# Designing a minibinder against a Pseudomonas GGDEF domain

This site poses a problem of mixed chemistry. Exposed methionines and leucines lie among acidic, basic and aromatic side chains, so a binder has to cover greasy surface while finding partners for the polar groups it buries. The target is a GGDEF domain-containing protein from an unclassified Pseudomonas.

Target sequence: MAYKDTLTGLPNRRAFMDRLGTTLTDATSAAPLFFLMLDIDDFKKVNDGFGHDVGDQVLIAVAAILREHSHGHNYARMGGEEFAVAAHVANAAQAQELARTIVAAVNSAQVCGLSLSISIGLADHQPQESLLSLMHRADQALYDAKSDGKNRYAMARQVVMVV

Starting binder: HPDVDALSDEELIELIREAKRAYKARGDHRRASRYENMLWLYERSGRNNEQTMRDIRQEYLRFLREFRRSDDDDDQ

Co-folded model of the target and the binder:
């Protein structure tokens, strides 16, 4: 079974999800898990305005930026203009710095001469939280980042557990 | 869908497969991806695993509620 995205050479969704599932079941968590959902802003406008060849070059360039900044983490192209990173870092500030750095790198890259941006939803894995809930909270945070003006990250809200 | 808790596990999974196919055919890869995550979890550990199926049911319900709220946001 293929584990690489043929366009970008990144790990694909299957590789990402399999590795993420294994990480949680190994329960040797020395560092907290953070999940980043990333989506290229206005990617449909790039394809519509410049054609799919330019859109593909954008995807390749964004993938290269993600690979550079996500070294040592689980990352992938999930499909379309969507990417993911699962990072085990010491705290939320380190996860936020990773997200901020990727946002800035994409905006400064001038891929194909374009002023591109990416939006990121960031979620911290909560005790007893399923992977589906974690990814859902990151997706909602991504929606918030786009609604707040794009070209940014947003942190998912804390889950309040009432016993 | 108010009757999700009344569905068998297999009925729910088939609804999820149908939803994924429908969104993929529309070009809505973000929504299709969310259903694909549920199917991945089912295939990995969902058969005869009550907690896994509970997680899938909960996420399916959450996603249905949000789909009704945010259908117009697909253009972002």
């Amino acid at each position: 079974m293929a584990y690489k995205d043929t366009l970008t050479g990144l790990p694909n969704r299957r590789a990402f999800m399999d590795r993420l599932g294994t990480t949680l079941t190994d329960a040797t968590s020395a560092a907290p898990l953070f999940f980043l959902m990333l989506d290229i802003d206005d990617f449909k406008k790039v394809n519509d305005g410049f054609g799919h060849d330019v859109g593909d070059q954008v995807l390749i360039a964004v993938a290269a930026i993600l690979r550079e900044h996500s070294h040592g983490h689980n990352y992938a192209r999930m499909g379309g203009e969507e990417f993911a990173v699962a990072a085990h870092v010491a705290n939320a500030a380190q996860a936020q710095e990773l997200a901020r750095t990727i946002v800035a790198a994409v905006n400064s890259a001038q891929v194909c001469g374009l002023s591109l941006s990416i939006s990121i939803g960031l979620a911290d894995h909560q005790p007893q939280e399923s992977l589906l809930s974690l990814m859902h909270r990151a997706d909602q945070a991504l929606y918030d980042a786009k609604s707040d003006g794009k070209n940014r990250y947003a942190m998912a809200r804390q889950v309040v557990m009432v016993v | 869908h108010p009757d999700v808790d009344a569905l068998s596990d297999e009925e729910l999974i088939e609804l999820i497969r149908e939803a994924k196919r429908a969104y993929k055919a529309r070009g809505d890869h973000r929504r299709a991806s969310r259903y694909e995550n549920m199917l991945w979890l089912y295939e990995r550990s969902g058969r005869n695993n009550e907690q896994t199926m509970r997680d899938i049911r909960q996420e399916y319900l959450r996603f249905l509620r949000e789909f009704r709220r945010s259908d117009d946001d697909d253009d972002q």

The binder has 76 residues and faces the target with its second and third helices. A script picks the substitutions, and each step is compared with the current lead. Every structure here is computed, and every effect on binding is a model's judgment of the interface rather than a measurement.

## E59R/E66K

Q: On the binder's third helix, Glu59 touches target Leu132, and both it and Glu66 hydrogen-bond to target His136. What happens when both turn basic?

A: The predicted effect is strongly negative. The model cannot place this binder reliably, perhaps because the surface around target His136 tolerates added positive charge poorly.

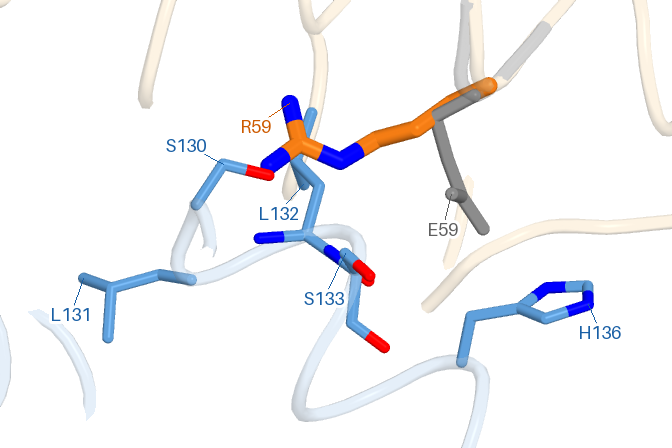
E59R, laid onto the earlier pose near target Leu132 and His136, with the old side chain gray, the new one orange and target residues blue. The close-ups each come from a single predicted structure, whose polar contacts are dashed; the description keeps to bonds found in a majority of the models.

## F63Y/S70E

Q: Binder Phe63 and Ser70, on the same helix, make no lasting target contact. How do tyrosine and glutamate fare?

A: Predicted binding improves, and this becomes the current lead. Tyr63 lies against target His136 and hydrogen-bonds to Asp139, while Glu70 reaches target Tyr143. Either addition could explain the gain.

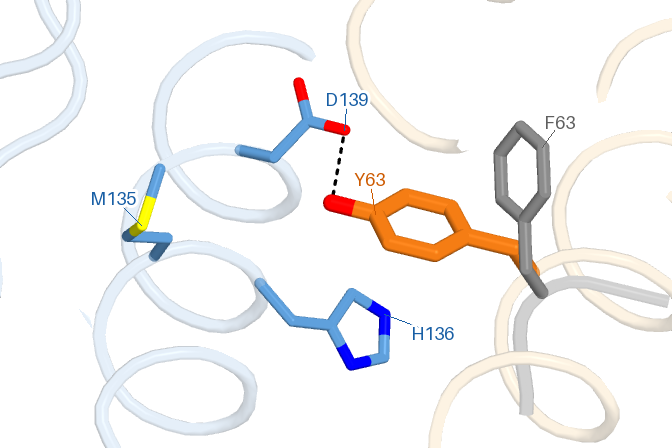
F63Y beside target Met135, His136 and Asp139.

## R34A/Y63S

Q: Binder Arg34, on the second helix, touches target Met37 and forms salt bridges with Glu82 and Asp139. Tyr63 meets target His136 and Asp139. What if both shrink?

A: The variant ranks lower. Ala34 loses touch with the target and Ser63 only grazes His136, so lost charge pairing and lost packing may both contribute.

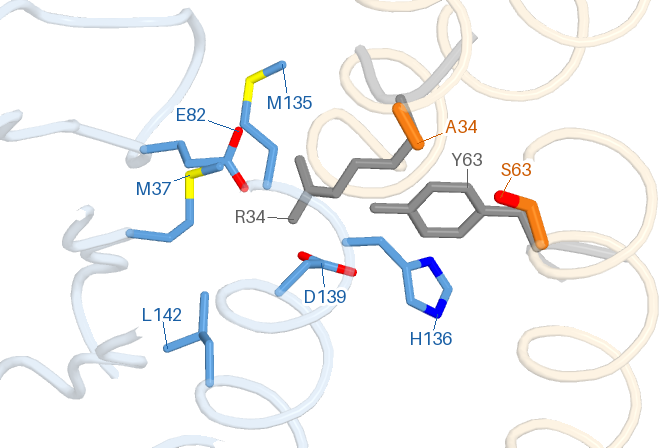
R34A/Y63S with target Met37, Glu82, His136 and Asp139.

## R30Q/R34K

Q: Binder Arg30 rests on target Glu82, and Arg34 pairs with that acid and Asp139. Can glutamine and lysine stand in?

A: The design scores far below the lead, with no dependable docking. The target's acidic patch may prefer arginine's broad, hydrogen-bonding guanidinium group.

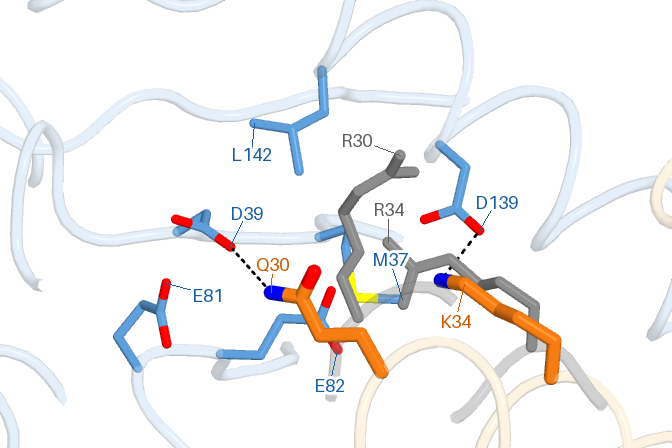
R30Q/R34K near target Asp39, Glu82 and Asp139.

## W40F/D73A

Q: Binder Trp40 covers target Met17 and Leu131 and hydrogen-bonds to Asp18, while Asp73 bonds to target Tyr143. What does removing their polar groups do?

A: Predicted binding is essentially unchanged, and the lead stays. Phe40 shifts to target Arg14 and Ala73 loses contact. New bonds from binder Ser33 to target Arg13 and Glu82 may compensate.

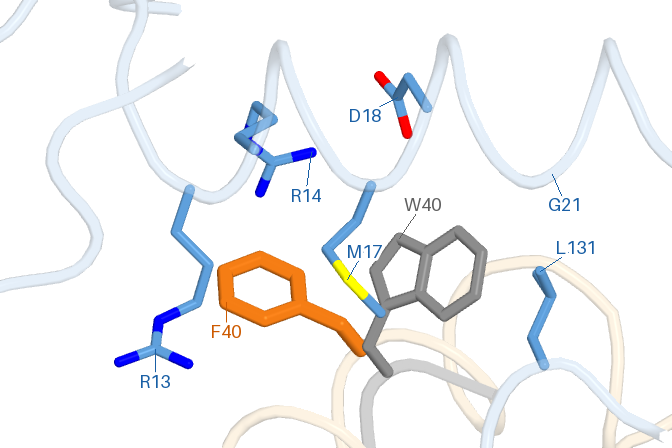
W40F among target Arg14, Met17, Asp18 and Leu131.

## R30N/R34V

Q: What if binder Arg30, at target Glu82, and Arg34, bridging Glu82 and Asp139, both become small and neutral?

A: The modelled interaction gets weaker. Asn30 finds a hydrogen bond to target Asp39, but Val34 merely brushes Asp139. The new bond apparently cannot replace the salt bridges.

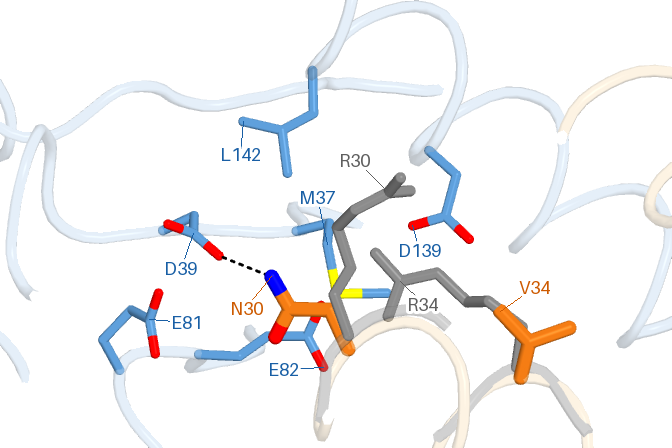
R30N/R34V with target Asp39, Glu82 and Asp139.

## E59H

Q: Binder Glu59 sits on target Leu132 and bonds to His136. How does histidine do here?

A: It ranks higher and takes over as the current lead. His59 packs against target Leu132, Ser133 and His136 and bonds to the Ser133 backbone; a compact polar ring seems to suit this niche. Elsewhere, binder Asp55 gains a hydrogen bond to target Ser130, and Tyr63 loses its bond to Asp139.

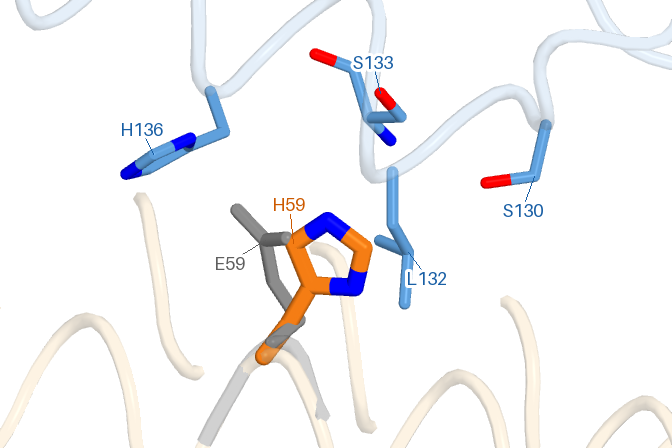
E59H against target Leu132, Ser133 and His136.

## D55S

Q: Binder Asp55, on the third helix, bonds to target Ser130 and touches Leu132. What does serine do in its place?

A: Predicted binding is sharply reduced. Ser55 hardly reaches either partner. This lone substitution suggests that the carboxylate matters, possibly because it sits at the start of a target helix, where negative charge is generally favorable.

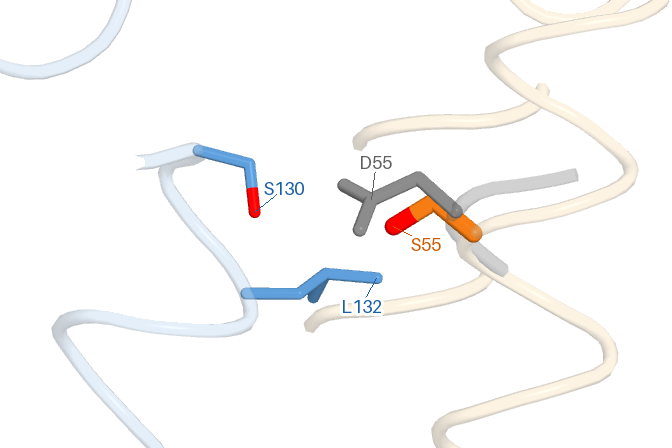
D55S next to target Ser130 and Leu132.

## S33W/R62S

Q: Binder Ser33 bonds to target Arg13 and Glu82, while Arg62 skims His136. What follows when one grows and the other shrinks?

A: The variant ranks much lower. Trp33 spreads over target Arg13, Met37, Met78 and Glu82, and Ser62 stays marginal. Binder Arg30 loses its salt bridge to target Asp139, and Asn37 leaves Met135, so the bulky ring may displace its neighbors.

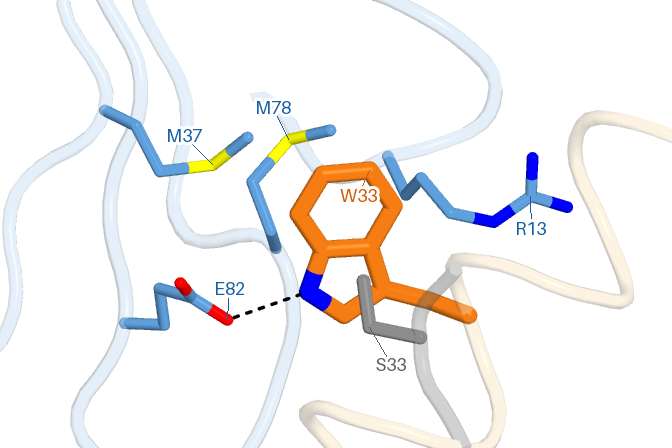
S33W among target Arg13, Met37, Met78 and Glu82.

## R34K/D55N

Q: Binder Arg34 bridges target Glu82 and Asp139, and Asp55 bonds to target Ser130. How do their close chemical relatives compare?

A: The modelled interaction gets much weaker. Lys34 keeps the salt bridges, though it leaves target Met37, and Asn55 keeps the hydrogen bond. The contacts explain little; the missing charge at 55 is one candidate.

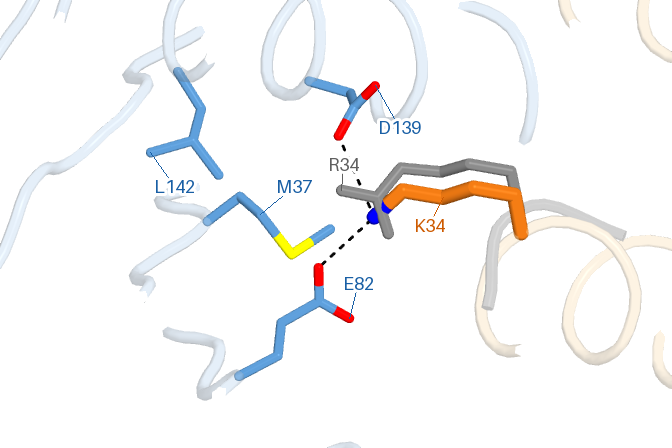
R34K with target Met37, Glu82 and Asp139.

## E70A/D74G

Q: Near the binder's tail, Glu70 lies on target Tyr143 and Asp74 has no regular partner. What if both are trimmed?

A: The predicted effect is negative. Neither new residue engages the target. Losing the Tyr143 contact could be responsible, as could glycine loosening the helix.

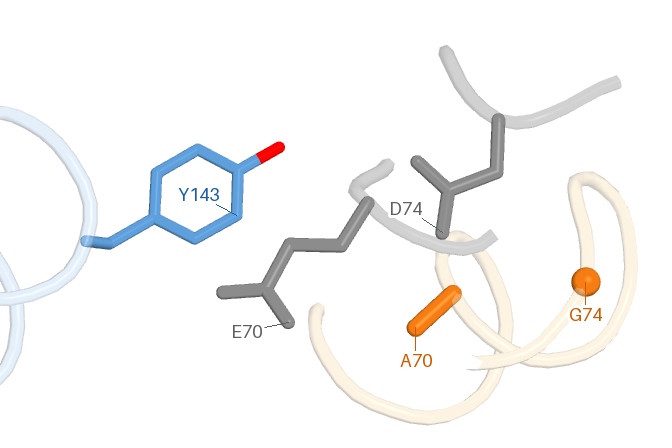
E70A/D74G near target Tyr143.

## R30H/L41Y

Q: Binder Arg30 pairs with target Asp139, and Leu41 nestles against target Leu132. How do rings fare at both positions?

A: This design scores well below the lead. His30 trades the salt bridge for a hydrogen bond to target Glu82, and Tyr41 still meets Leu132. Lost charge pairing or crowding might account for the drop.

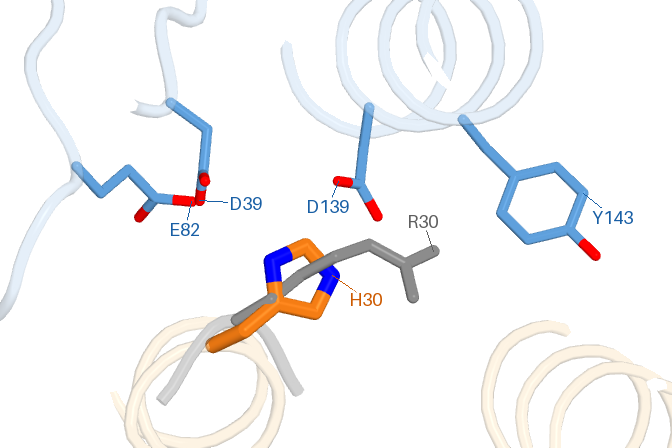
R30H near target Glu82 and Asp139.

## R34W/D55Q

Q: What happens when tryptophan replaces binder Arg34, the partner of target Glu82 and Asp139, and glutamine replaces Asp55, the partner of Ser130?

A: Predicted binding falls steeply. Trp34 lies along target Met135 and His136 and bonds to Asp139, but the salt bridges are gone and Gln55 scarcely meets the target. Aromatic packing seems unable to offset these losses.

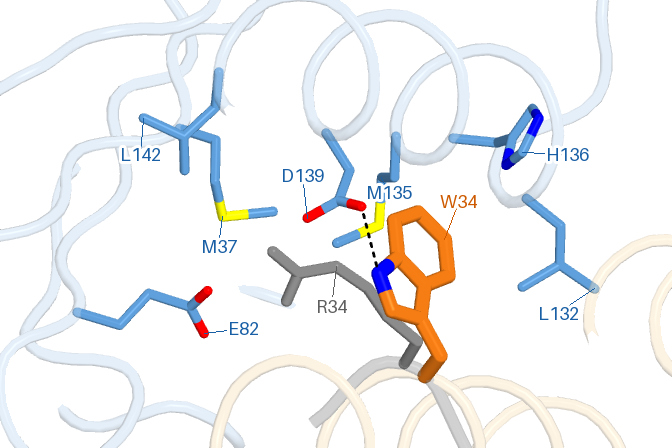
R34W with target Glu82, Met135, His136 and Asp139.

## E36R

Q: Binder Glu36, on the second helix, leans against target Arg13. What does reversing its charge do?

A: The design ranks lower. Arg36 still touches target Arg13, bringing like charges together, and repulsion is the likely cost.

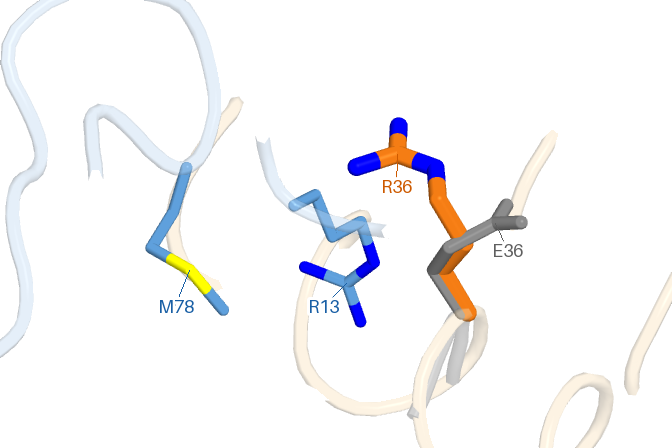
E36R beside target Arg13 and Met78.

## W40H/D55T

Q: Binder Trp40 spans target Met17, Asp18 and Leu131, and Asp55 bonds to target Ser130. How do histidine and threonine perform?

A: The predicted effect is heavily negative. His40 keeps the bond to target Asp18 but leaves Leu131, and Thr55 loses the Ser130 bond. Since D55S is damaging alone, position 55 is the stronger suspect.

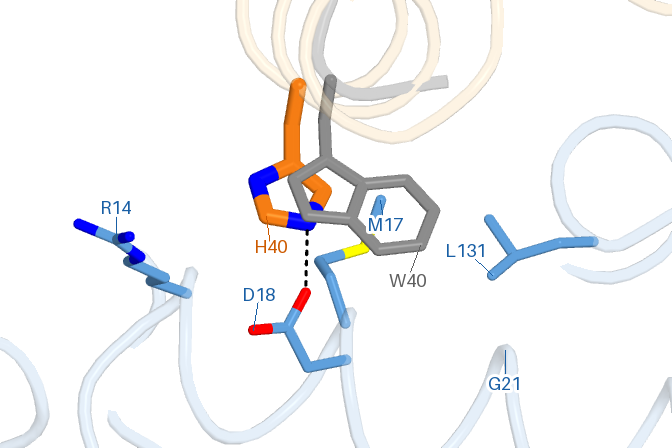
W40H with target Arg14, Met17, Asp18 and Leu131.

## E66Y/E70A

Q: Binder Glu66 bonds to target His136, and Glu70 touches Tyr143. What do tyrosine and alanine bring?

A: The variant scores far below the lead. Tyr66 bonds to target Asp139 instead of His136, and Ala70 has no partner. The lost histidine bond may add to the cost of leaving Tyr143.

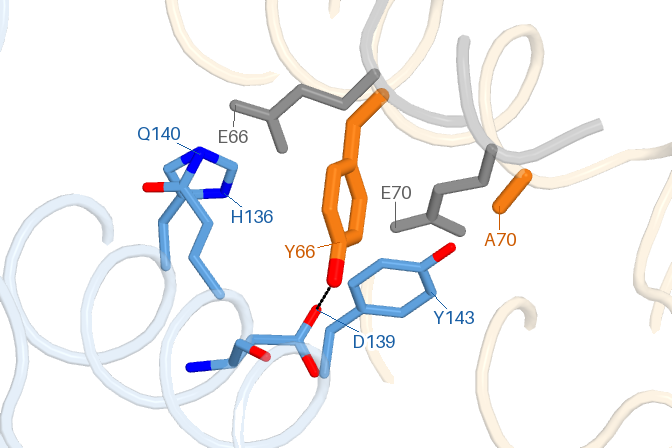
E66Y/E70A along target His136, Asp139 and Tyr143.

## A19S/S33N

Q: Binder Ala19, on the first helix, has no steady target contact, while Ser33 bonds to target Arg13 and Glu82. What do serine at 19 and asparagine at 33 change?

A: The modelled interaction gets stronger, making this the current lead. Asn33 keeps both partners and also bonds to the target's Gly79 backbone, while Ser19 stays off the interface. The amide's extra reach is the likelier cause, though it is not tested alone.

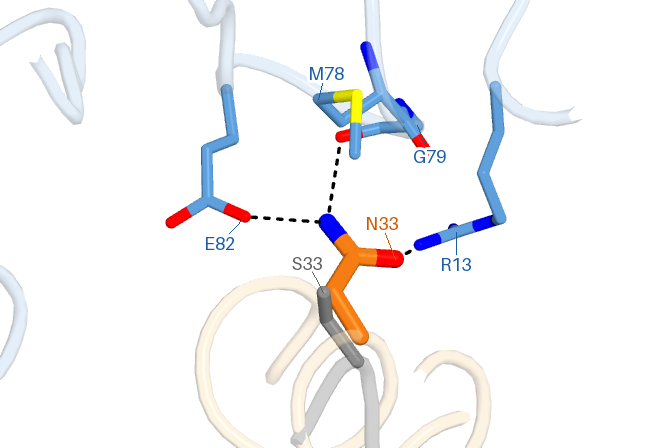
S33N with target Arg13, Gly79 and Glu82.

## R44K

Q: Binder Arg44 lightly touches target Asp18, Gly21 and Thr22. Does lysine behave differently?

A: Predicted binding holds about level, so the lead stays. Lys44 forms a salt bridge with target Asp18, but such a pair at a solvent-exposed edge may be worth little.

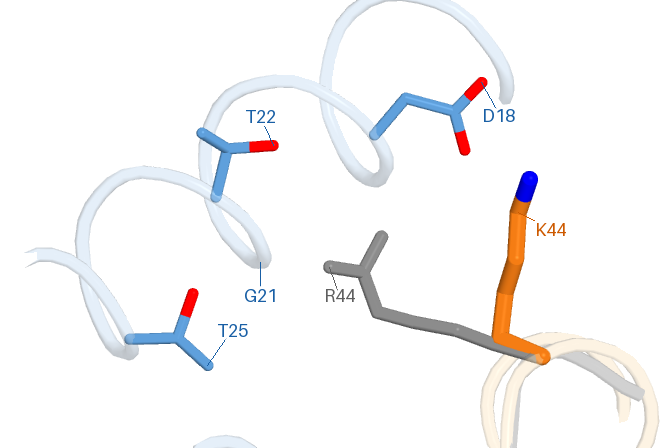
R44K near target Asp18, Gly21 and Thr22.

## R31K/R62L

Q: Binder Arg31 has no settled target contact, and Arg62 only grazes target His136. What do lysine and leucine do, respectively?

A: The variant ranks about even and is not carried forward. Lys31 stays clear of the target, and Leu62 packs against His136, apparently to little benefit.

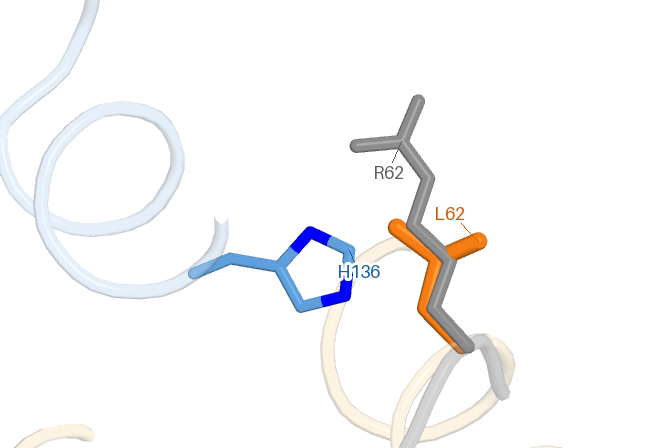
R62L beside target His136.

## The final design

The best design carries A19S/S33N/E59H/F63Y/S70E. It ranks far above the start, and its interface is predicted with confidence.

Final binder: HPDVDALSDEELIELIRESKRAYKARGDHRRANRYENMLWLYERSGRNNEQTMRDIRQHYLRYLREFRREDDDDDQ

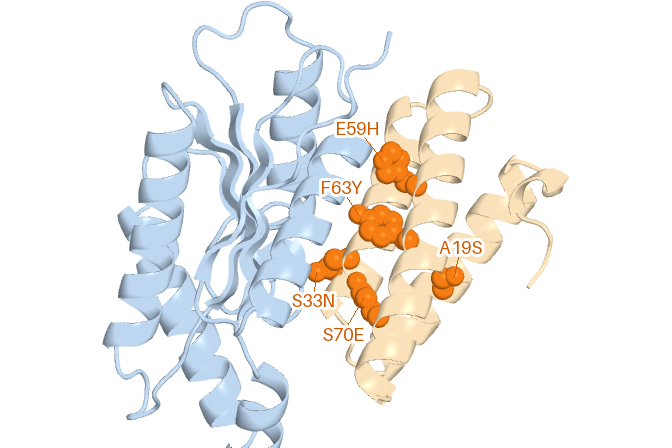
The final complex, with the target pale blue, the binder pale orange and side chains that differ from the start as orange spheres.

## What this target wants

On the binder's second helix, the predictions favor arginines at 30 and 34, facing the target's acidic Glu82 and Asp139, although neither is substituted alone. They favor a modest polar side chain at 33, such as asparagine, and glutamate over arginine at 36, beside target Arg13. Binder Met38 and Leu41 cover target Leu132, while position 40 appears to accept either tryptophan or phenylalanine.

On the third helix, the clearest predicted preferences are aspartate at 55, by target Ser130, and histidine at 59, by Leu132, Ser133 and His136. Paired substitutions also support Tyr63 and Glu66 against target His136, and Glu70 against Tyr143. Binder positions 31, 44, 62 and 73 look more forgiving.

The predictions argue against replacing binder Asp55, giving up the arginines, making 59 and 66 both basic, or putting positive charge beside target Arg13. Large rings at 33, 34, 41 and 66 also deserve caution, since each appears in a much lower-ranked design despite making contacts of its own.